Target, a DUF6471 domain-containing protein from Sphingorhabdus sp.: MREKSAKQTSNYVSFPRNCIKKAMKGREVSYYALQKRLERRGLHYSTENLKNRINRGCFPADFMLECLSAIGETSVIWNIEEDRIKRELGLP

Starting design, an 89-residue minibinder: DDDDDDEDDNTWRLELRFGPEAINVYVYKGPDDIVHVIEFFADGSVDDEEKDDNEEDLEMAEYYLDLVLEEFGPLIEAYIRRLRRRAAQ

Folding the sequences together gives this model.
Amino acid sequence: MREKSAKQTSNYVSFPRNCIKKAMKGREVSYYALQKRLERRGLHYSTENLKNRINRGCFPADFMLECLSAIGETSVIWNIEEDRIKRELGLP
Amino acid sequence: DDDDDDEDDNTWRLELRFGPEAINVYVYKGPDDIVHVIEFFADGSVDDEEKDDNEEDLEMAEYYLDLVLEEFGPLIEAYIRRLRRRAAQ
């Protein structure tokens, strides 16, 4: 179950690895402001280190949750085009 | 298919919602039509609710739920752990 679903996910959707950046833009939170909010939560990053981690998109789940929480974002949303998925699955 | 620019009717929307007692996965067909919801609670219980009776839509929603659960399983588990820690205070 877990192995099969992981492969299917990678085939169809570029899930937004930039969800933190989208949340920052939507709530007008700069990297400096984010750094200060994370510092209050006991998480110490330089502003440049923070920017690099978020831009690379290679971060653990807890980092993502801390950032989203510090920004004040309560959801992550993806839009998927049905025709693309049906074609990749061989569905009419 | 030719009309997908007008209302995005051929677009599905997936949402992970971080709630105070649960993390929810919503599957929408188009902008507002909820097809399926799963709620994951800190105690390990799961509420699974189909909101539509269209068989094709339900099959597609189940497929999208599998994708979300596989891709974001670690995120869901991490959030559940945080809910458990908060409850233990």
């Amino acid at each position: 179950m877990r192995e099969k679903s992981a492969k299917q996910t990678s085939n169809y959707v570029s899930f937004p690895r930039n969800c933190i950046k989208k949340a920052m833009k939507g709530r007008e939170v700069s990297y400096y402001a984010l750094q200060k909010r994370l510092e209050r939560r006991g998480l110490h990053y330089s502003t440049e280190n923070l920017k690099n981690r978020i831009n690379r998109g290679c971060f653990p789940a807890d980092f993502m949750l801390e950032c989203l929480s510090a920004i004040g974002e309560t959801s992550v949303i993806w839009n998927i085009e049905e025709d693309r998925i049906k074609r990749e699955l061989g569905l009419p | 298919d030719d009309d997908d620019d007008d209302e995005d009717d051929n677009t599905w929307r997936l949402e992970l919602r971080f709630g105070p007692e649960a993390i929810n996965v919503y599957v929408y067909k188009g902008p507002d039509d909820i097809v399926h919801v799963i709620e994951f609670f800190a105690d390990g219980s799961v509420d699974d609710e189909e909101k539509d009776d269209n068989e094709e839509d339900l099959e597609m929603a189940e497929y999208y739920l599998d994708l979300v659960l596989e891709e974001f399983g670690p995120l869901i588990e991490a959030y559940i752990r945080r809910l458990r820690r908060r409850a233990a205070q």

The site centred on a target strand, S75 to E81, with helical surfaces around L65, F15 and I85. The binder's first strand paired with it, the backbones of W12, L14, L16 and F18 hydrogen-bonding to target I80, W78, V76 and T74. The binder's helix reached from target I85 across W78 to L65 and D62. All structures here were computed, and every verdict on binding came from a prediction of the interface, never a measurement.

With Y64H/E70N/A78W, the starting design was predicted to remain by far the better binder. Y64 had rested on target I80 and I85, E70 had no stable partner, and A78 had grazed target A61, D62 and L65. Tryptophan may have crowded that spot, but no reliable pose emerged to show it.

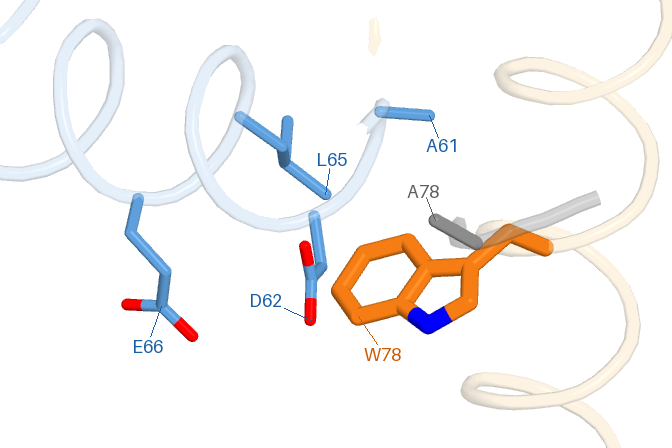
A78W near target A61, D62, L65 and E66, with the old side chain gray, the new one orange and target residues blue. Throughout, dashed lines are the polar contacts of just the one model drawn; the text goes by what most predictions agree on, which may be fewer bonds.

The predicted affinity of R17E/M60L/L67V exceeded that of the start, making it the current lead. M60 had packed against target K86, whereas leucine also reached E82 and I85, plausibly filling the space better. Positions 17 and 67 stayed peripheral, though no mutation was tested alone.

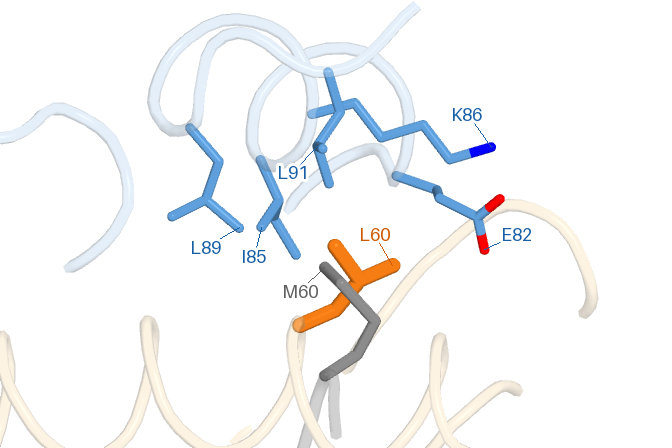
M60L beside target E82, I85, K86 and L89.

The L60I/Y63Q/A78R variant was modelled as a much weaker binder than the current lead. I60 lost leucine's packing, and Q63 gave up tyrosine's contacts with target Y12, I85 and E88, only brushing L89 and L91. R78 reached target D62, apparently poor compensation for the lost hydrophobic cover.

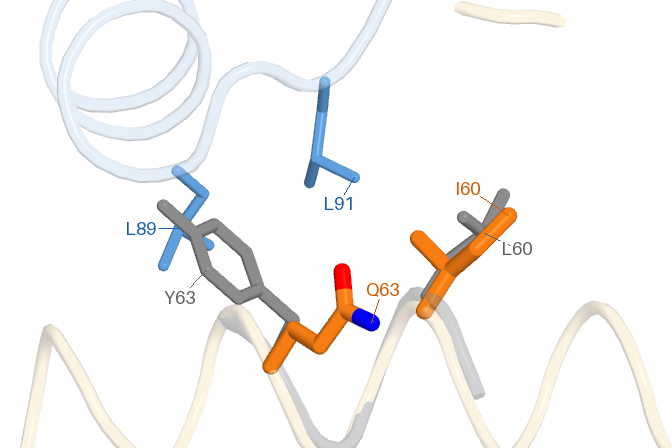
Y63Q and L60I near target L89 and L91, with the old binder overlaid on the new pose.

W12H/L16I/R82L sharply weakened predicted binding. H12 kept the backbone pairing but lost tryptophan's hydrogen bond to target E82 and its packing on E82 and I85. I16 traded packing on target W78 for V76, L82 lost the salt bridges to target D62 and E66, and the pose shifted.

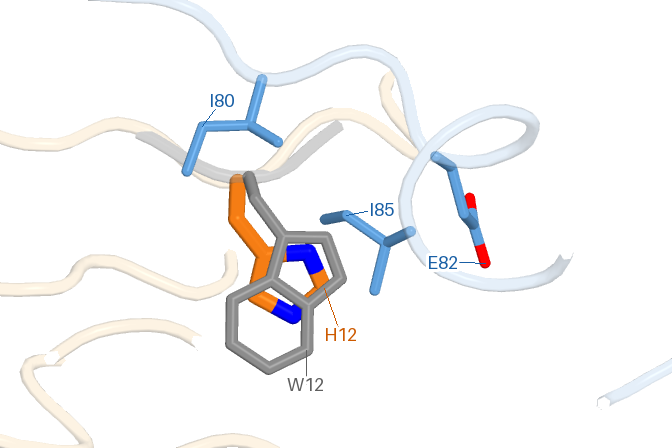
W12H beside target I80, E82 and I85.

For E15Q/E17T/E59L, the computed result was essentially unchanged binding, and the current lead stayed. Q15 still lay against target S75 and I77 without glutamate's hydrogen bond to S75, suggesting that bond mattered little. Positions 17 and 59 remained at the fringe.

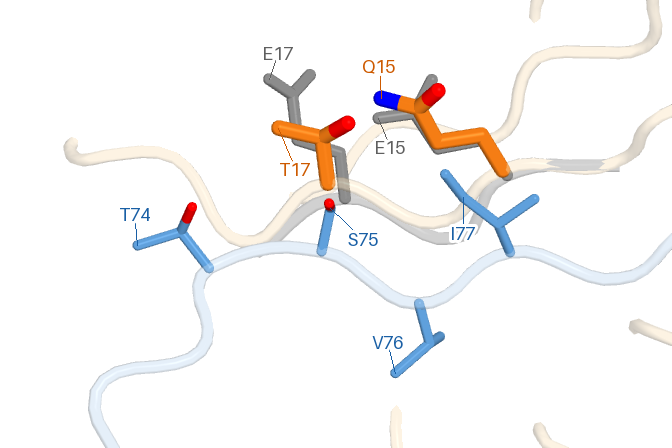
E15Q and E17T along target T74 to I77.

A78L/R81L was expected to bind less avidly than the current lead. L78 packed on target A61, D62 and L65, which alanine had only grazed, while L81 lost a faint contact with D62. Binder F72 also left target P16 and C19, so local gains may have cost fit elsewhere.

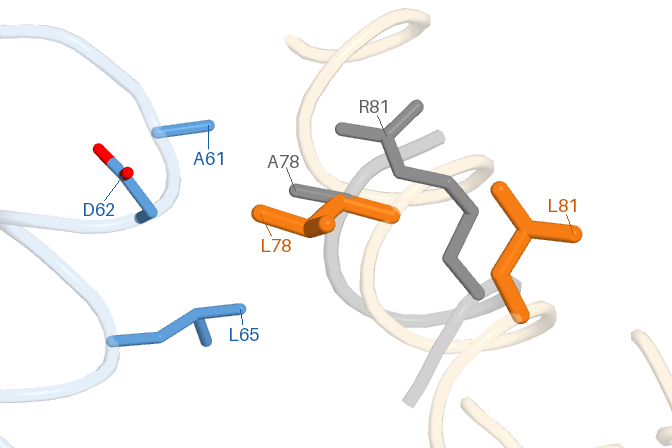
A78L and R81L near target A61, D62 and L65.

Against R13Y/A78L, the current lead was predicted to be much the better binder. Y13 added target N79 to the existing I77 contact, and L78 again packed more fully than alanine. However, binder N10 and W12 lost their hydrogen bonds to target E82, which may have loosened that end of the strand.

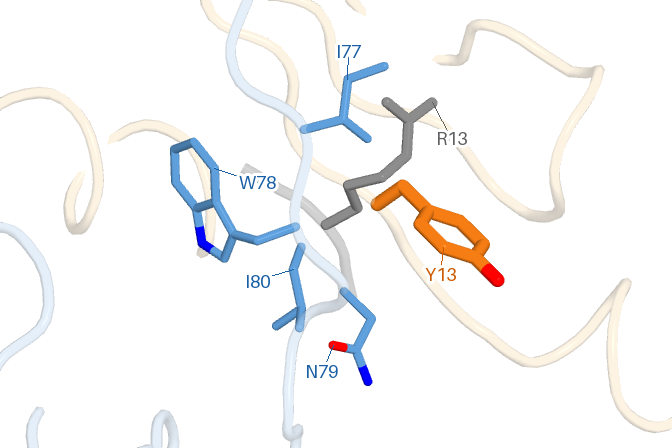
R13Y beside target I77 to I80.

The modelled affinity of E70D/F72L/R82N trailed that of the current lead. Phenylalanine had spanned target P16, C19 and W78, while the smaller leucine reached only W78. N82 lost the salt bridges and most of its contact with target L65, and position 70 stayed unengaged. Thinner packing was a plausible cause.

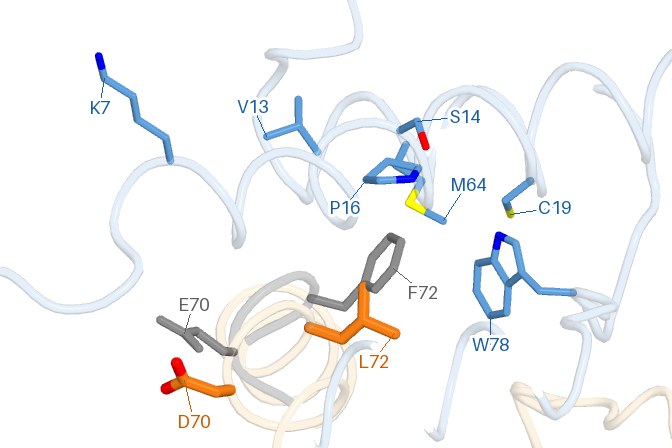
F72L and E70D, with target P16, C19, M64 and W78 among the residues drawn.

The Y64A/V68F variant was predicted to be a stronger binder and became the current lead. A64 gave up tyrosine's packing on target Y12 and I80, but F68 reached target W78, which valine had not. Binder V67 also settled against W78. Moving the aromatic ring one helical turn probably suited this broad nonpolar surface.

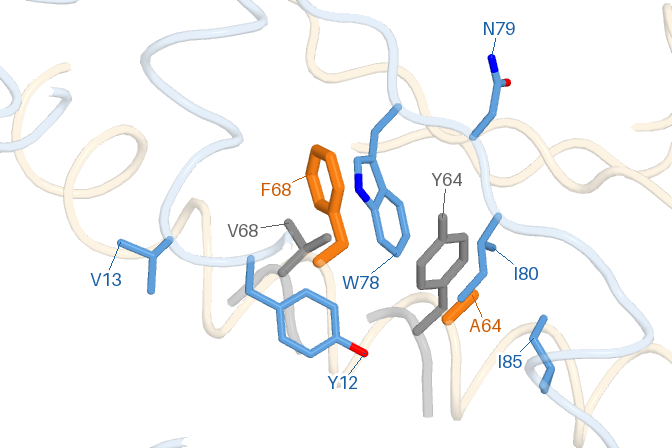
Y64A and V68F near target Y12, W78, I80 and I85.

W12E/E17W/R81H greatly weakened computed binding. E12 lost tryptophan's contacts with target E82 and I85 and put a negative charge near target E81, a likely repulsion. H81 lost arginine's salt bridge to target D62, while W17 gained only some packing on target S75.

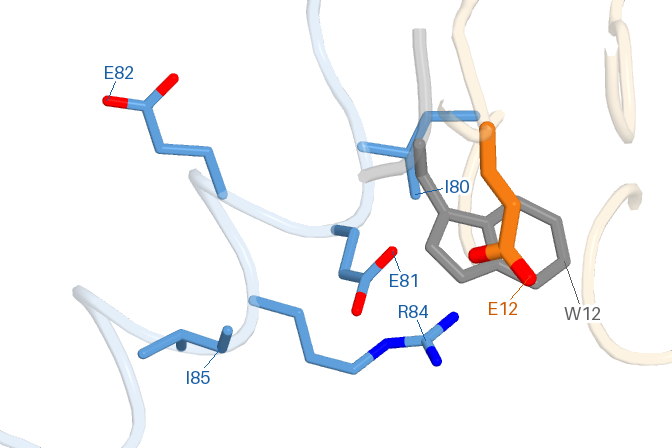
W12E near target I80, E81, E82 and I85.

The prediction for W12L/R13K/A64R was far poorer binding. L12 still packed on target E82 and I85 but could not donate tryptophan's hydrogen bond. K13 kept the target I77 contact, and R64 put a long, charged side chain against nonpolar target I85, where alanine had been. Either the lost bond or the new charge could have hurt.

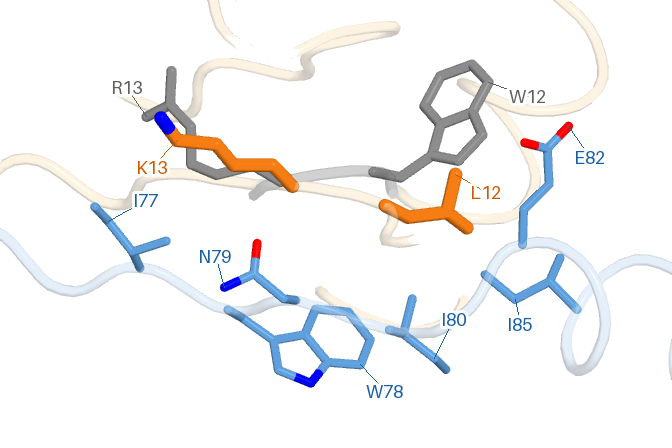
W12L and R13K beside target I77 to I80, E82 and I85.

N10G/A64R/L75G was expected to bind less avidly than the current lead. G10 lost hydrogen bonds to target E82 and D83, and G75 lost leucine's packing on target M64 and L65. R64 hydrogen-bonded to target Y12, but the pose shifted and binder W12 left target E82 and I85. Glycine may also have made the helix less stable.

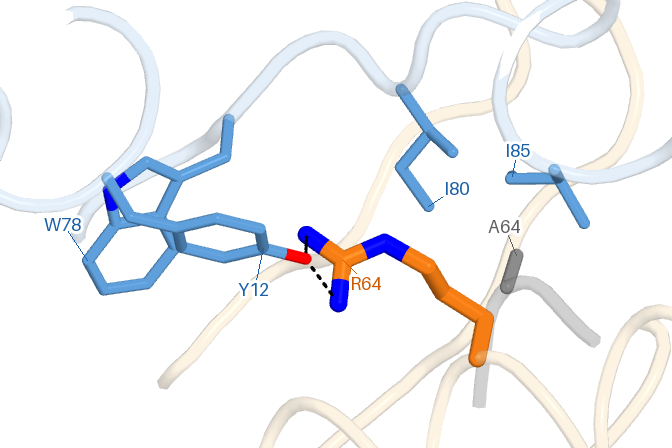
A64R near target Y12, W78, I80 and I85.

L14Y/F18H/F68I left the current lead far ahead in predicted binding. H18 kept its backbone bond to target T74 but lost phenylalanine's packing on the patch around L65, L68 and V76, for which histidine was probably too polar. I68 no longer reached target W78, although Y14 added contact with target I80.

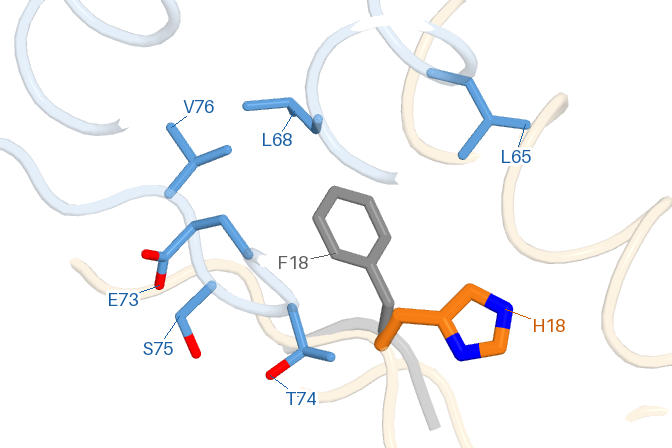
F18H near target L65, L68 and T74 to V76.

The computed affinity of A78M/Y79M fell below that of the current lead. M78 only grazed the target, as alanine had, and M79 kept the contact with target L65. These contacts explained little, though binder R81 lost its salt bridge to target D62 and binder N10 its bond to D83.

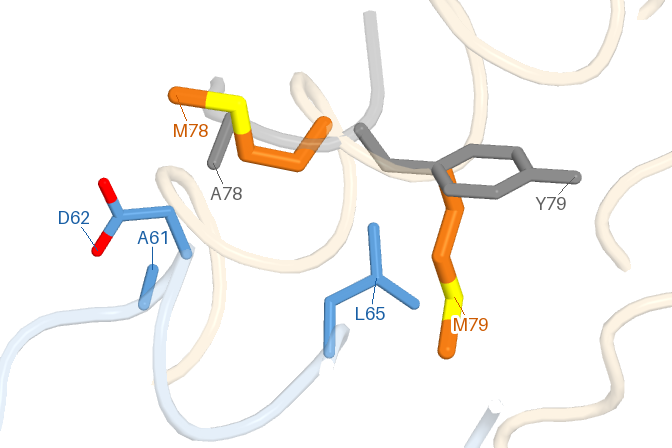
A78M and Y79M near target A61, D62 and L65.

The F68Y/L75M variant was modelled as a weaker binder than the current lead. Position 68 still met target W78, and position 75 still met target M64 and L65. The same R81 and N10 bonds disappeared, but the mutated residues' own contacts offered no explanation.

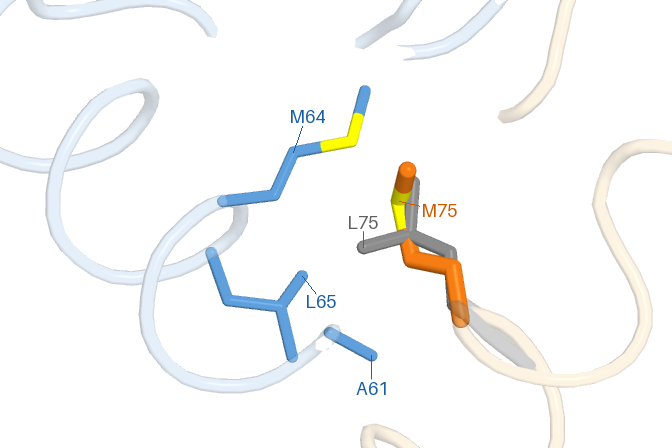
L75M beside target A61, M64 and L65.

L14I/Y63H/R82I improved predicted binding and became the current lead. I14 preserved the contacts with target W78, and its branched side chain is generally well suited to a strand. H63 kept tyrosine's packing on target I85, E88 and L89 and added a hydrogen bond to E88. I82 held on to target L65 without arginine's salt bridges, which were therefore dispensable in this combination.

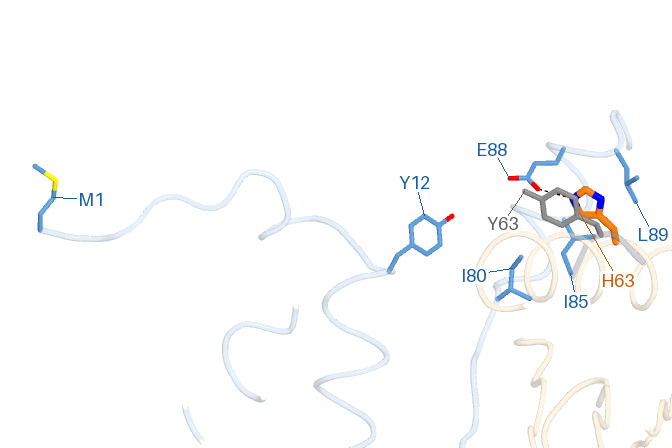
Y63H beside target I85, E88 and L89.

For I14L/E59R/E71Q, the forecast was poorer binding. L14 had the same partner as isoleucine, R59 largely lost glutamate's packing on target L89, and the formerly peripheral position 71 reached target W78. Binder L16 and I82 lost packing on target V76 and L65, so the cost may have been spread across the interface.

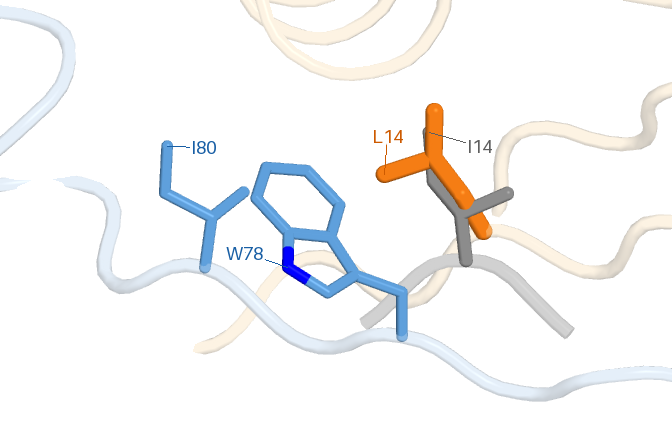
I14L beside target W78 and I80.

L16N/A64I was expected to bind far less avidly than the current lead. N16 kept the backbone bond to target V76 but lost leucine's packing there. I64 pressed on target I85 while binder L60 and H63 lost contact with it, suggesting that the extra bulk displaced its neighbours.

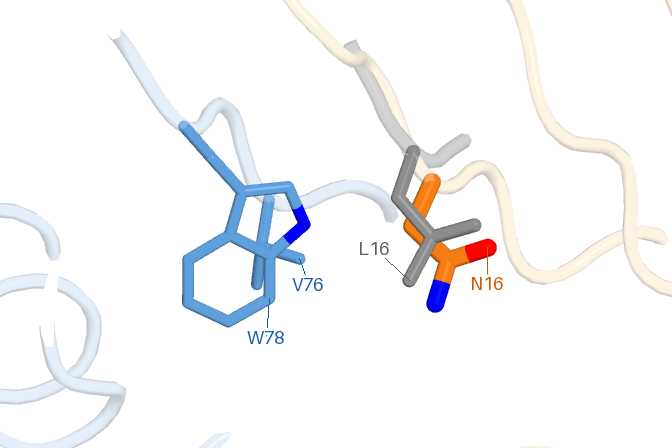
L16N beside target V76 and W78.

The best design overall thus carried R17E/M60L/L67V, Y64A/V68F and L14I/Y63H/R82I. It had a confidently modelled interface and was predicted to bind far better than the start.

Final sequence: DDDDDDEDDNTWRIELEFGPEAINVYVYKGPDDIVHVIEFFADGSVDDEEKDDNEEDLELAEHALDVFLEEFGPLIEAYIRILRRRAAQ

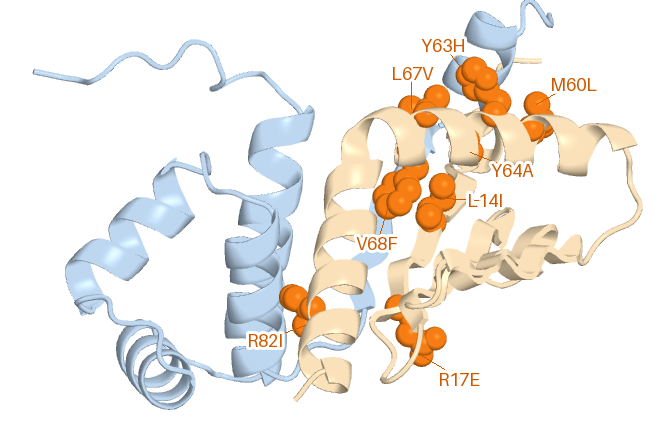
The final complex, with the target pale blue, the binder pale orange and side chains that differ from the start as orange spheres.

Because mutations always came in groups, the preferences of single positions remain inferences. The predictions favored a binder strand paired with the target from T74 to E82, with tryptophan at 12 to pack and donate a hydrogen bond, aliphatic residues at 14 and 16, and phenylalanine at 18. On the binder helix, they favored L60 and H63 around target I85 and E88, and V67, F68 and F72 over target W78. Nonpolar packing from L75, Y79 and I82 covered target L65, with R81 paired to target D62.

The predictions disfavored replacing W12, putting polar residues at 16 or 18, enlarging A78, and restoring bulk at 64 once F68 was present. Binder positions 15 and 17 appeared more tolerant. Overall, the models favored intact strand pairing and close-fitting hydrophobic cover over simply adding larger side chains.